Editing an antibody Fv against a bacterial S4 domain protein

The target was a bacterial RNA-binding S4 domain-containing protein. Its modelled site spanned helical surfaces, adjoining loops and nearby strands.

Target sequence: MNVQHFELDREFITLDNLLKFLAIASSGGAAKVMVAEGLVKVNGEIEQRKTRKLRAGDVVRVHGGEEIHITGGVSPQ

Starting Fv: VH: EVQLVQSGAEVKKPGASVKVSCKASGYSFTFHWIHWVRQAPGQGLEWIGGIYPNHGRTKYRQKFQGRVTMTADTSTSTVYMELSSLRSEDTAVYYCARSGSPRFRLSSLNPFAVWGQGTLVTVSS VL: DVQVTQSPSSLSASVGDRVTITCRSSQSLEDSEDTSQLSWYLHKPGKAPQLLIYEASNRESGVPDRFSGSGSGTDFTLTISSLQPEDFATYYCMQTESGLQTFGQGTKVEIK

This is the structural model for those sequences.
Amino acid sequence: MNVQHFELDREFITLDNLLKFLAIASSGGAAKVMVAEGLVKVNGEIEQRKTRKLRAGDVVRVHGGEEIHITGGVSPQ
Amino acid sequence: EVQLVQSGAEVKKPGASVKVSCKASGYSFTFHWIHWVRQAPGQGLEWIGGIYPNHGRTKYRQKFQGRVTMTADTSTSTVYMELSSLRSEDTAVYYCARSGSPRFRLSSLNPFAVWGQGTLVTVSS
Amino acid sequence: DVQVTQSPSSLSASVGDRVTITCRSSQSLEDSEDTSQLSWYLHKPGKAPQLLIYEASNRESGVPDRFSGSGSGTDFTLTISSLQPEDFATYYCMQTESGLQTFGQGTKVEIK
């Protein structure tokens, strides 16, 4: 298990954009398929919403692969 | 101040390899992609690939897959790009660039706001 | 594979002219956050490229306000409202919606 950190400088990133940004998915479209197929967990639960908003404290786990801890962020006002 | 400083010019023969360094300063090195872009004489800008130093994951344009290797040394905040099996067509100025500005937005995914000074690599017989 | 094509490939203009450069993508560059993943760069020989515009329309810090970007989806435009002597350069768009970055072929702007 490879644990990584992803530091936000904004309130959130969507799950599909995170997977694209980290090159876990080869494109936004590939990221959406990956999420729809149930290959990704957020905070221990399978997440099938490709636009799921991820905020500081969230943990993303990719099946058979990486665990990503979301850190930082800007508090919502 | 965010800076990227590259190693000096190289002259190589066909078939050799070149390793160009890019030393970063002024920011949290591991949490930003470093990309490599080249410009051959008379040509446009060409993205080669990138590396995320935190986990070392790379992405490469297909034409360079198998000839390029990018690595990161977090202890020196330095990224390396090695290009092997050099041809005369690989003569170019090679730039490193960090994605994002100090006010980086992840949705941009990721404009190249900070650039190194460039490294000329000449491949000639 | 996302392709981006610039038009024109080159142009000549006088100081003070309004210059318009277009960038067309083979697929939409809008991400799931409704942000256009398209940026514009200026490149002069012997210098590093310079970011001008990100997310289609946001001016990078320190870039003069004569530079502006517009567009969404597949069609994007860079405008220089009043060309200055220092603006002759080659201009590039770059897409970042796919996991692989793609530059347009460039537009050379020559000052008469």

All structures and binding effects here were computed rather than measured, and may be mistaken. HC and LC mark the antibody's heavy and light chains, each numbered sequentially. Every round applied an edit to the template, meaning the best design so far. The first template was the starting Fv, which could not be placed reliably on the target.

Round 1 tried LC E97Y in CDR-L3, which was disfavored by the calculation. An acidic side chain became a large aromatic one, but neither version had a dependable binding pose, so contacts could not explain the result.

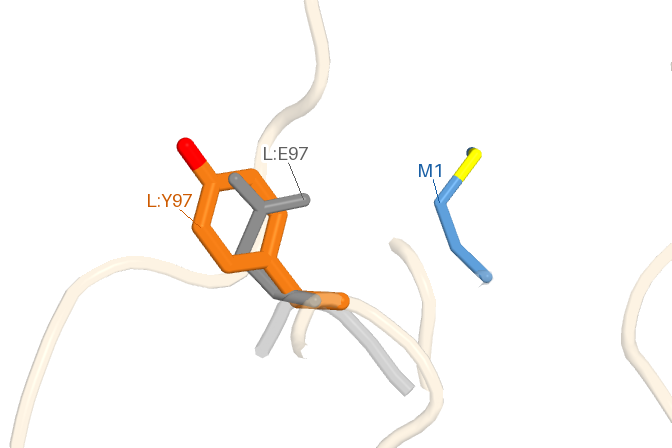
LC E97Y is shown with the old binder laid onto the new pose, the old side chain gray, the new one orange and target M1 blue. Throughout, dashed lines are the polar contacts of just the one model drawn; the text counts only contacts that most of the models share.

In round 2, LC E33K in CDR-L1 was a predicted loss. The edit reversed a charge, but with the pose still uncertain, the loss could not be tied to any particular charge on the target.

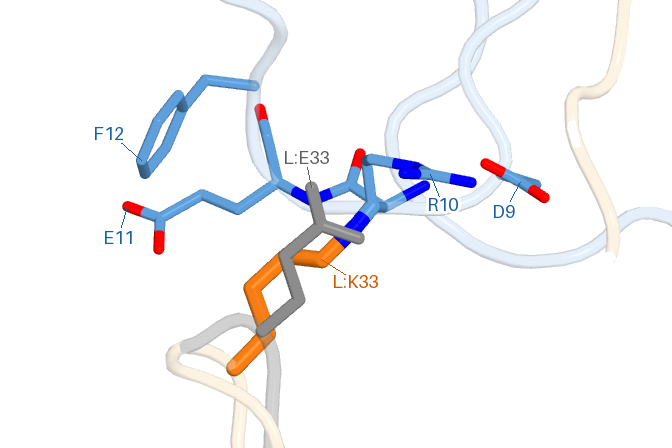
LC E33K appears with target D9, R10, E11 and F12, the old binder laid onto the new pose.

Round 3 made HC L106F in CDR-H3, and it underperformed in silico. A branched hydrophobic side chain gave way to a larger, flat ring, again without a trustworthy pose to interpret. The starting Fv remained the template.

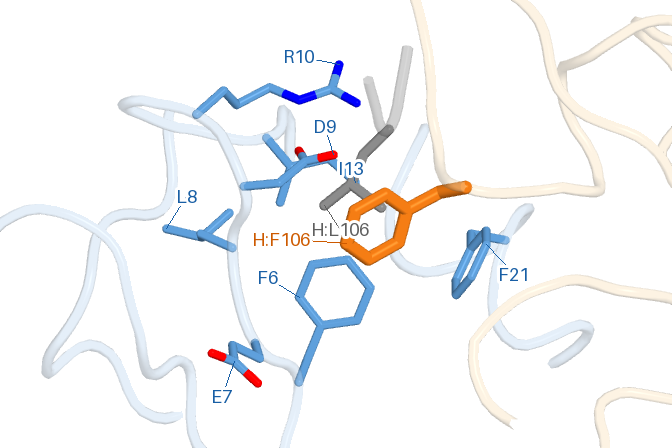
HC L106F is shown with target residues including F6, R10, I13 and F21.

Round 4 introduced LC G99T in CDR-L3, which was expected to enhance affinity. The Fv now took a well-defined pose. LC T99 rested against target A23 and S26, and both its backbone and its hydroxyl hydrogen-bonded to the S26 backbone. Threonine is less flexible than glycine and may have steadied this pairing of loops. The edit was carried forward.

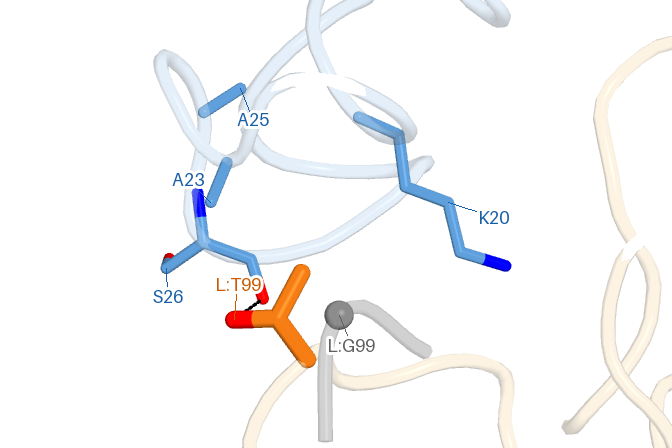
LC G99T is shown with target K20, A23, A25 and S26.

At the same position, LC T99K in round 5 gave a large predicted loss. Where threonine had fitted against target A23 and S26, lysine left the whole pose uncertain. A long, positive side chain may have been unwelcome near target K20, though no reliable contacts could confirm that. Threonine stayed.

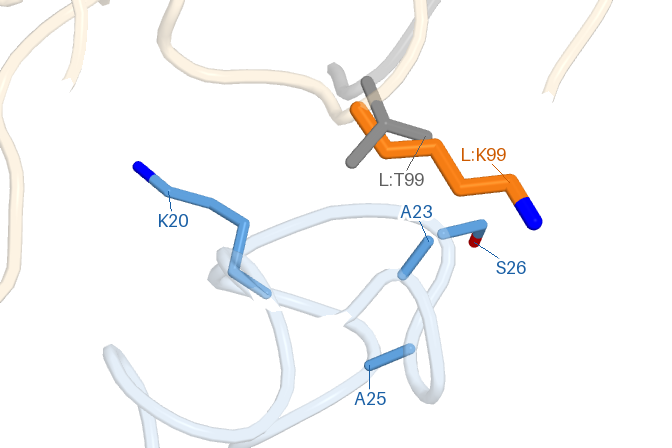
LC T99K is drawn with target K20, A23, A25 and S26.

Round 6 turned to CDR-H1 with HC F31N, which was favored by the calculation. Phenylalanine had lain against target E7, whereas asparagine hydrogen-bonded to it. A small amide probably suited this polar spot better than a hydrophobic ring did. HC N31 joined the template.

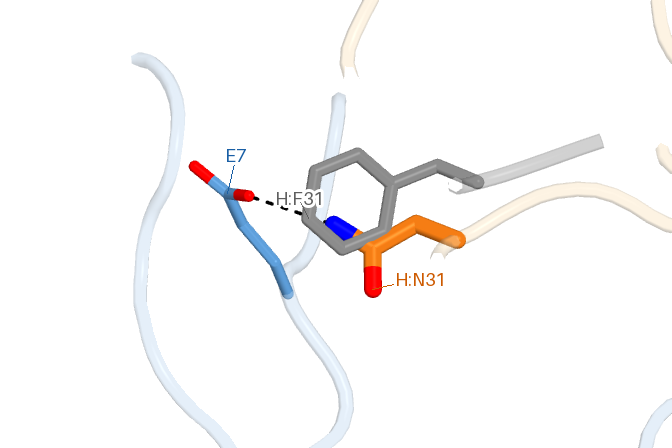
HC F31N is shown with target E7.

LC T99F, in round 7, left predicted affinity about the same. Phenylalanine kept the contact with target A23 and the backbone pairing with S26, but gave up the packing and side-chain hydrogen bond at S26. The hydroxyl therefore seemed dispensable, perhaps because the ring compensated. The template kept threonine.

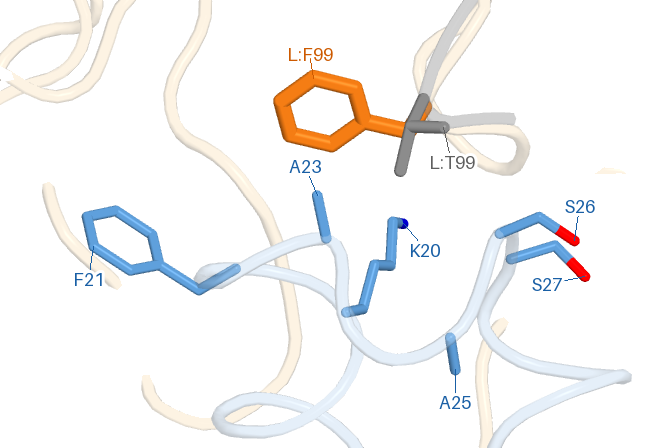
LC T99F appears with target K20, F21, A23, A25, S26 and S27.

Round 8 tested HC Y52F in CDR-H2 and was neutral in silico. Both rings sat against target F21 and L22, suggesting that this hydrophobic patch used the aromatic ring and had little need of the tyrosine hydroxyl. Tyrosine was retained.

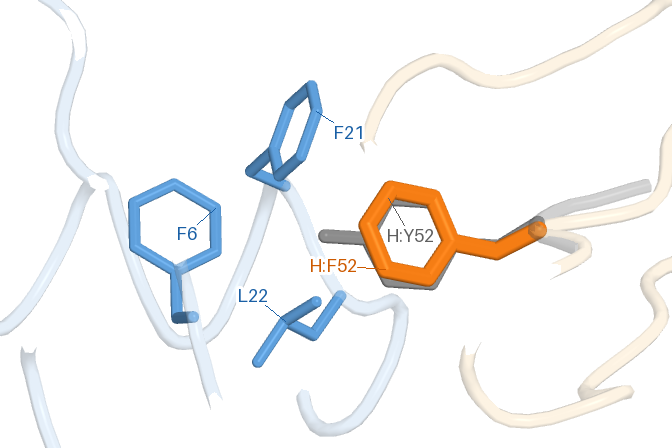
HC Y52F is shown with target F6, F21 and L22.

In round 9, HC H32N in CDR-H1 was expected to help. Neither residue touched the target consistently. Elsewhere, LC T99 gained contact with target K20, while hydrogen bonds were lost from HC H55 and R57 to target Q4, and from HC R57 to the target L22 backbone. These shifts did not readily explain the gain, which may have come from loop shape. The edit entered the template.

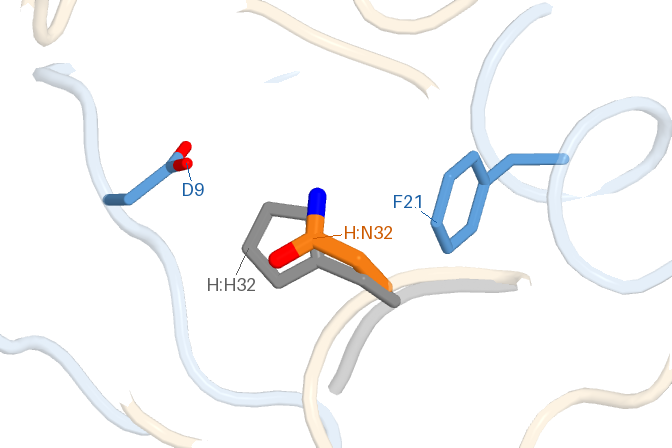
HC H32N is drawn with target D9 and F21.

Round 10 changed the next residue with HC W33V, which was expected to reduce affinity sharply. Tryptophan had covered target F21, L22 and A23 and hydrogen-bonded to the F21 backbone. Valine reached only F21, without that bond. HC Y52, R57 and K59 picked up contact with target A23, but HC Y52 lost target F21, and HC H55 lost target H5 and L22. The broad indole ring seemed both to grip the patch and to position its neighbors, and it stayed.

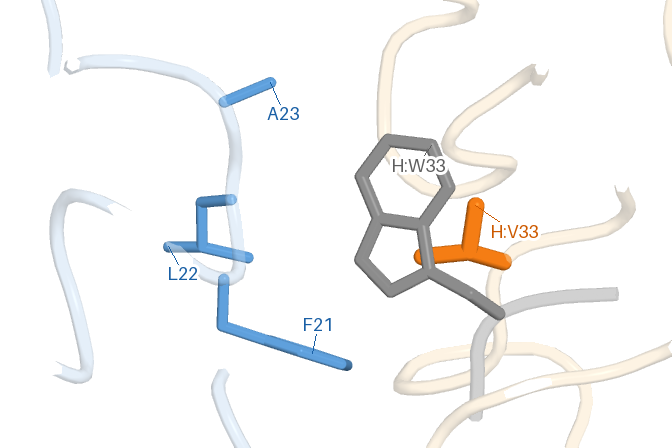
HC W33V is shown with target F21, L22 and A23.

LC D31Q in CDR-L1 made little difference to the prediction in round 11. Aspartate had only grazed target N17 and K32. Glutamine hydrogen-bonded to target N17 and K20, and LC Q37 also bonded to that lysine. Such bonds replace ones made with water, which may be why they brought no net benefit. The edit was not kept.

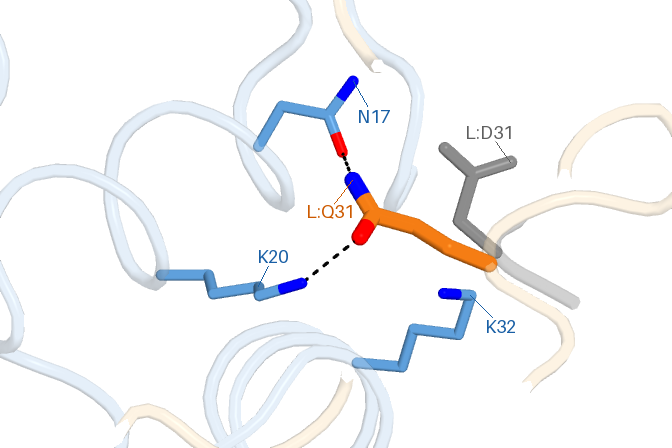
LC D31Q appears with target N17, K20 and K32.

Round 12 placed HC N110F in CDR-H3, and it outperformed the template in silico. Asparagine had scarcely reached target K20, while phenylalanine settled against both K20 and F21. Target K20 also exchanged a salt bridge with LC E97 for a hydrogen bond with LC Q37. Covering the lysine's hydrocarbon stem and the neighboring ring plausibly supplied the gain. This variant became the template.

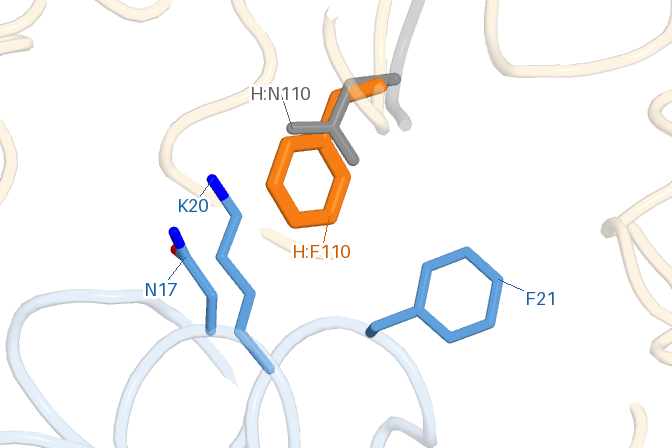
HC N110F is shown with target N17, K20 and F21.

In round 13, LC S98K in CDR-L3 was expected to hurt. Serine had lightly brushed target S26 and S27, and lysine leaned on S27. The salt bridge between LC E97 and target K20 returned, but LC T99 lost contact with target A23. The longer side chain may have disturbed the loop's fit, and serine was retained.

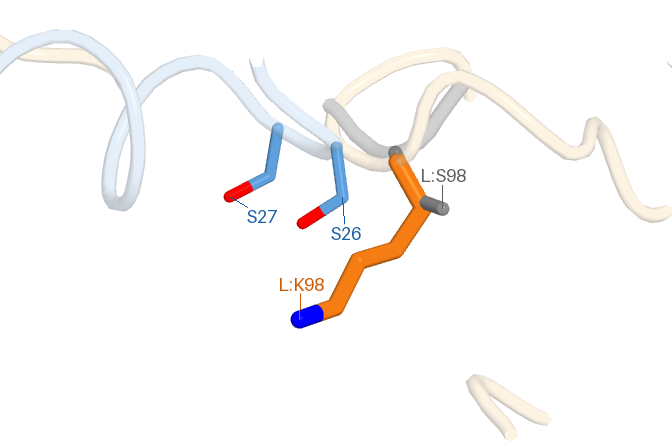
LC S98K is drawn with target S26 and S27.

The calculation disfavored round 14's CDR-H3 edit, HC P111G. Neither residue made lasting contact with the target. LC S32 lost its contact with target K50 and LC Q37 its bond to target K20, although HC H55 bonded to target Q4 and LC E97 regained its salt bridge. Proline's rigidity may have helped hold the loop beside HC F110, and it stayed.

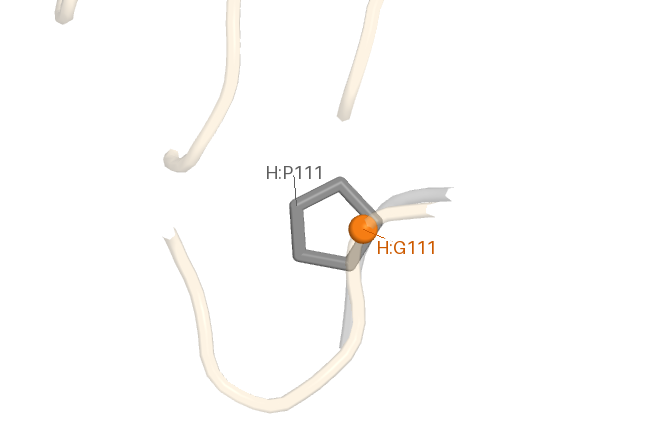
HC P111G is shown with no target residue close enough to be drawn.

Round 15 tried LC T99N, with no clear predicted change. Asparagine preserved the packing against target A23 and S26 and the backbone pairing with S26. Its side chain bonded to the backbone of target K20 and A25 instead of S26, while packing was lost against K20 and between HC N31 and target E7. The exchange appeared roughly even, and the template was unchanged.

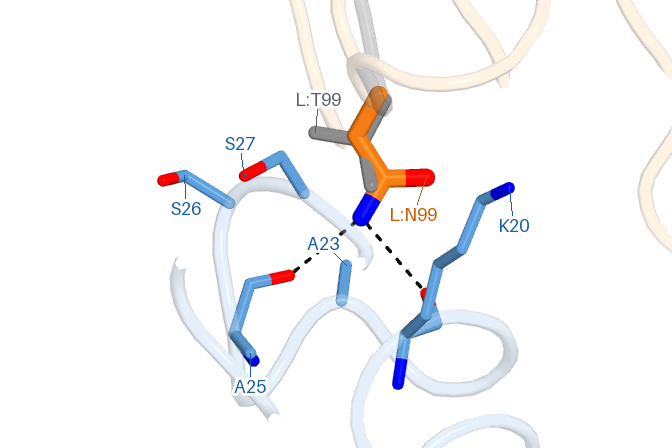
LC T99N appears with target K20, A23, A25, S26 and S27.

LC T99Y, in round 16, underperformed in silico. Tyrosine kept the packing against target A23 and S26 and the backbone pairing, but lost threonine's side-chain bond and its contact with target K20. LC E97 also stopped resting against target G28. Bulk alone was a doubtful explanation, since phenylalanine had been tolerated, albeit on an earlier template. The ring's added hydroxyl may have been hard to accommodate. Threonine remained.

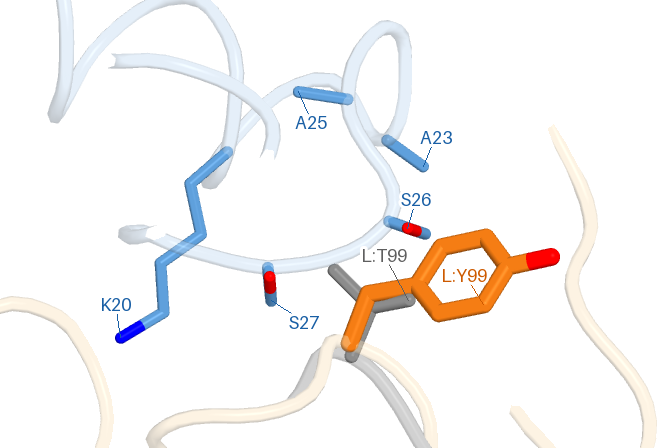
LC T99Y is shown with target K20, A23, A25, S26 and S27.

The best design overall was the round 12 variant, carrying HC F31N/H32N/N110F and LC G99T. It represented a large predicted gain over the start, with a confidently modelled interface.

Final Fv: VH: EVQLVQSGAEVKKPGASVKVSCKASGYSFTNNWIHWVRQAPGQGLEWIGGIYPNHGRTKYRQKFQGRVTMTADTSTSTVYMELSSLRSEDTAVYYCARSGSPRFRLSSLFPFAVWGQGTLVTVSS VL: DVQVTQSPSSLSASVGDRVTITCRSSQSLEDSEDTSQLSWYLHKPGKAPQLLIYEASNRESGVPDRFSGSGSGTDFTLTISSLQPEDFATYYCMQTESTLQTFGQGTKVEIK

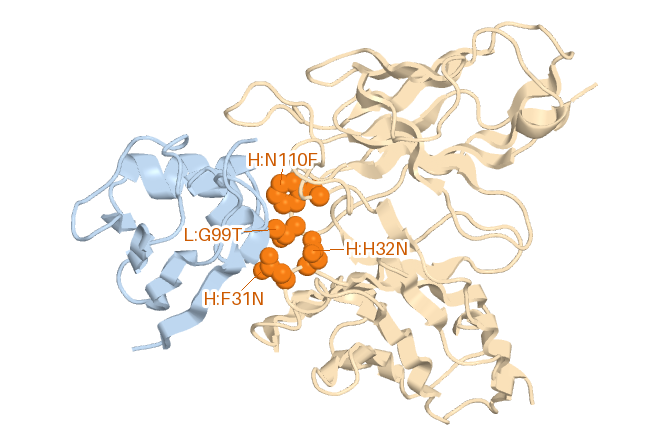
The whole final complex is shown with the target pale blue, the binder pale orange and side chains that differ from the start as orange spheres.

The predictions favored aromatic cover over target K20 to A23: tryptophan at HC 33, tyrosine or phenylalanine at HC 52, and phenylalanine at HC 110. They also favored CDR-L3 lying backbone to backbone with target S26 and G28, through LC T99 and E97. Threonine suited LC 99, with asparagine and phenylalanine about equal to it. Around this core, the model held polar contacts from HC N31 to target E7, HC N54 and H55 to target H5, HC R57 to target E66, and LC S32 to target D16. Of these, only HC 31 was varied. Away from direct contact, asparagine was preferred at HC 32 and proline at HC 111.

The calculations argued most strongly against valine at HC 33 and lysine at LC 99. They also disfavored lysine at LC 33 or 98, tyrosine at LC 97 or 99, phenylalanine at HC 106 and glycine at HC 111, though the LC 33, LC 97 and HC 106 edits were judged without a reliable pose. Extra hydrogen bonds alone did not ensure a predicted gain. What the predictions favored was a well-covered hydrophobic patch, paired backbones and polar side chains at the rim.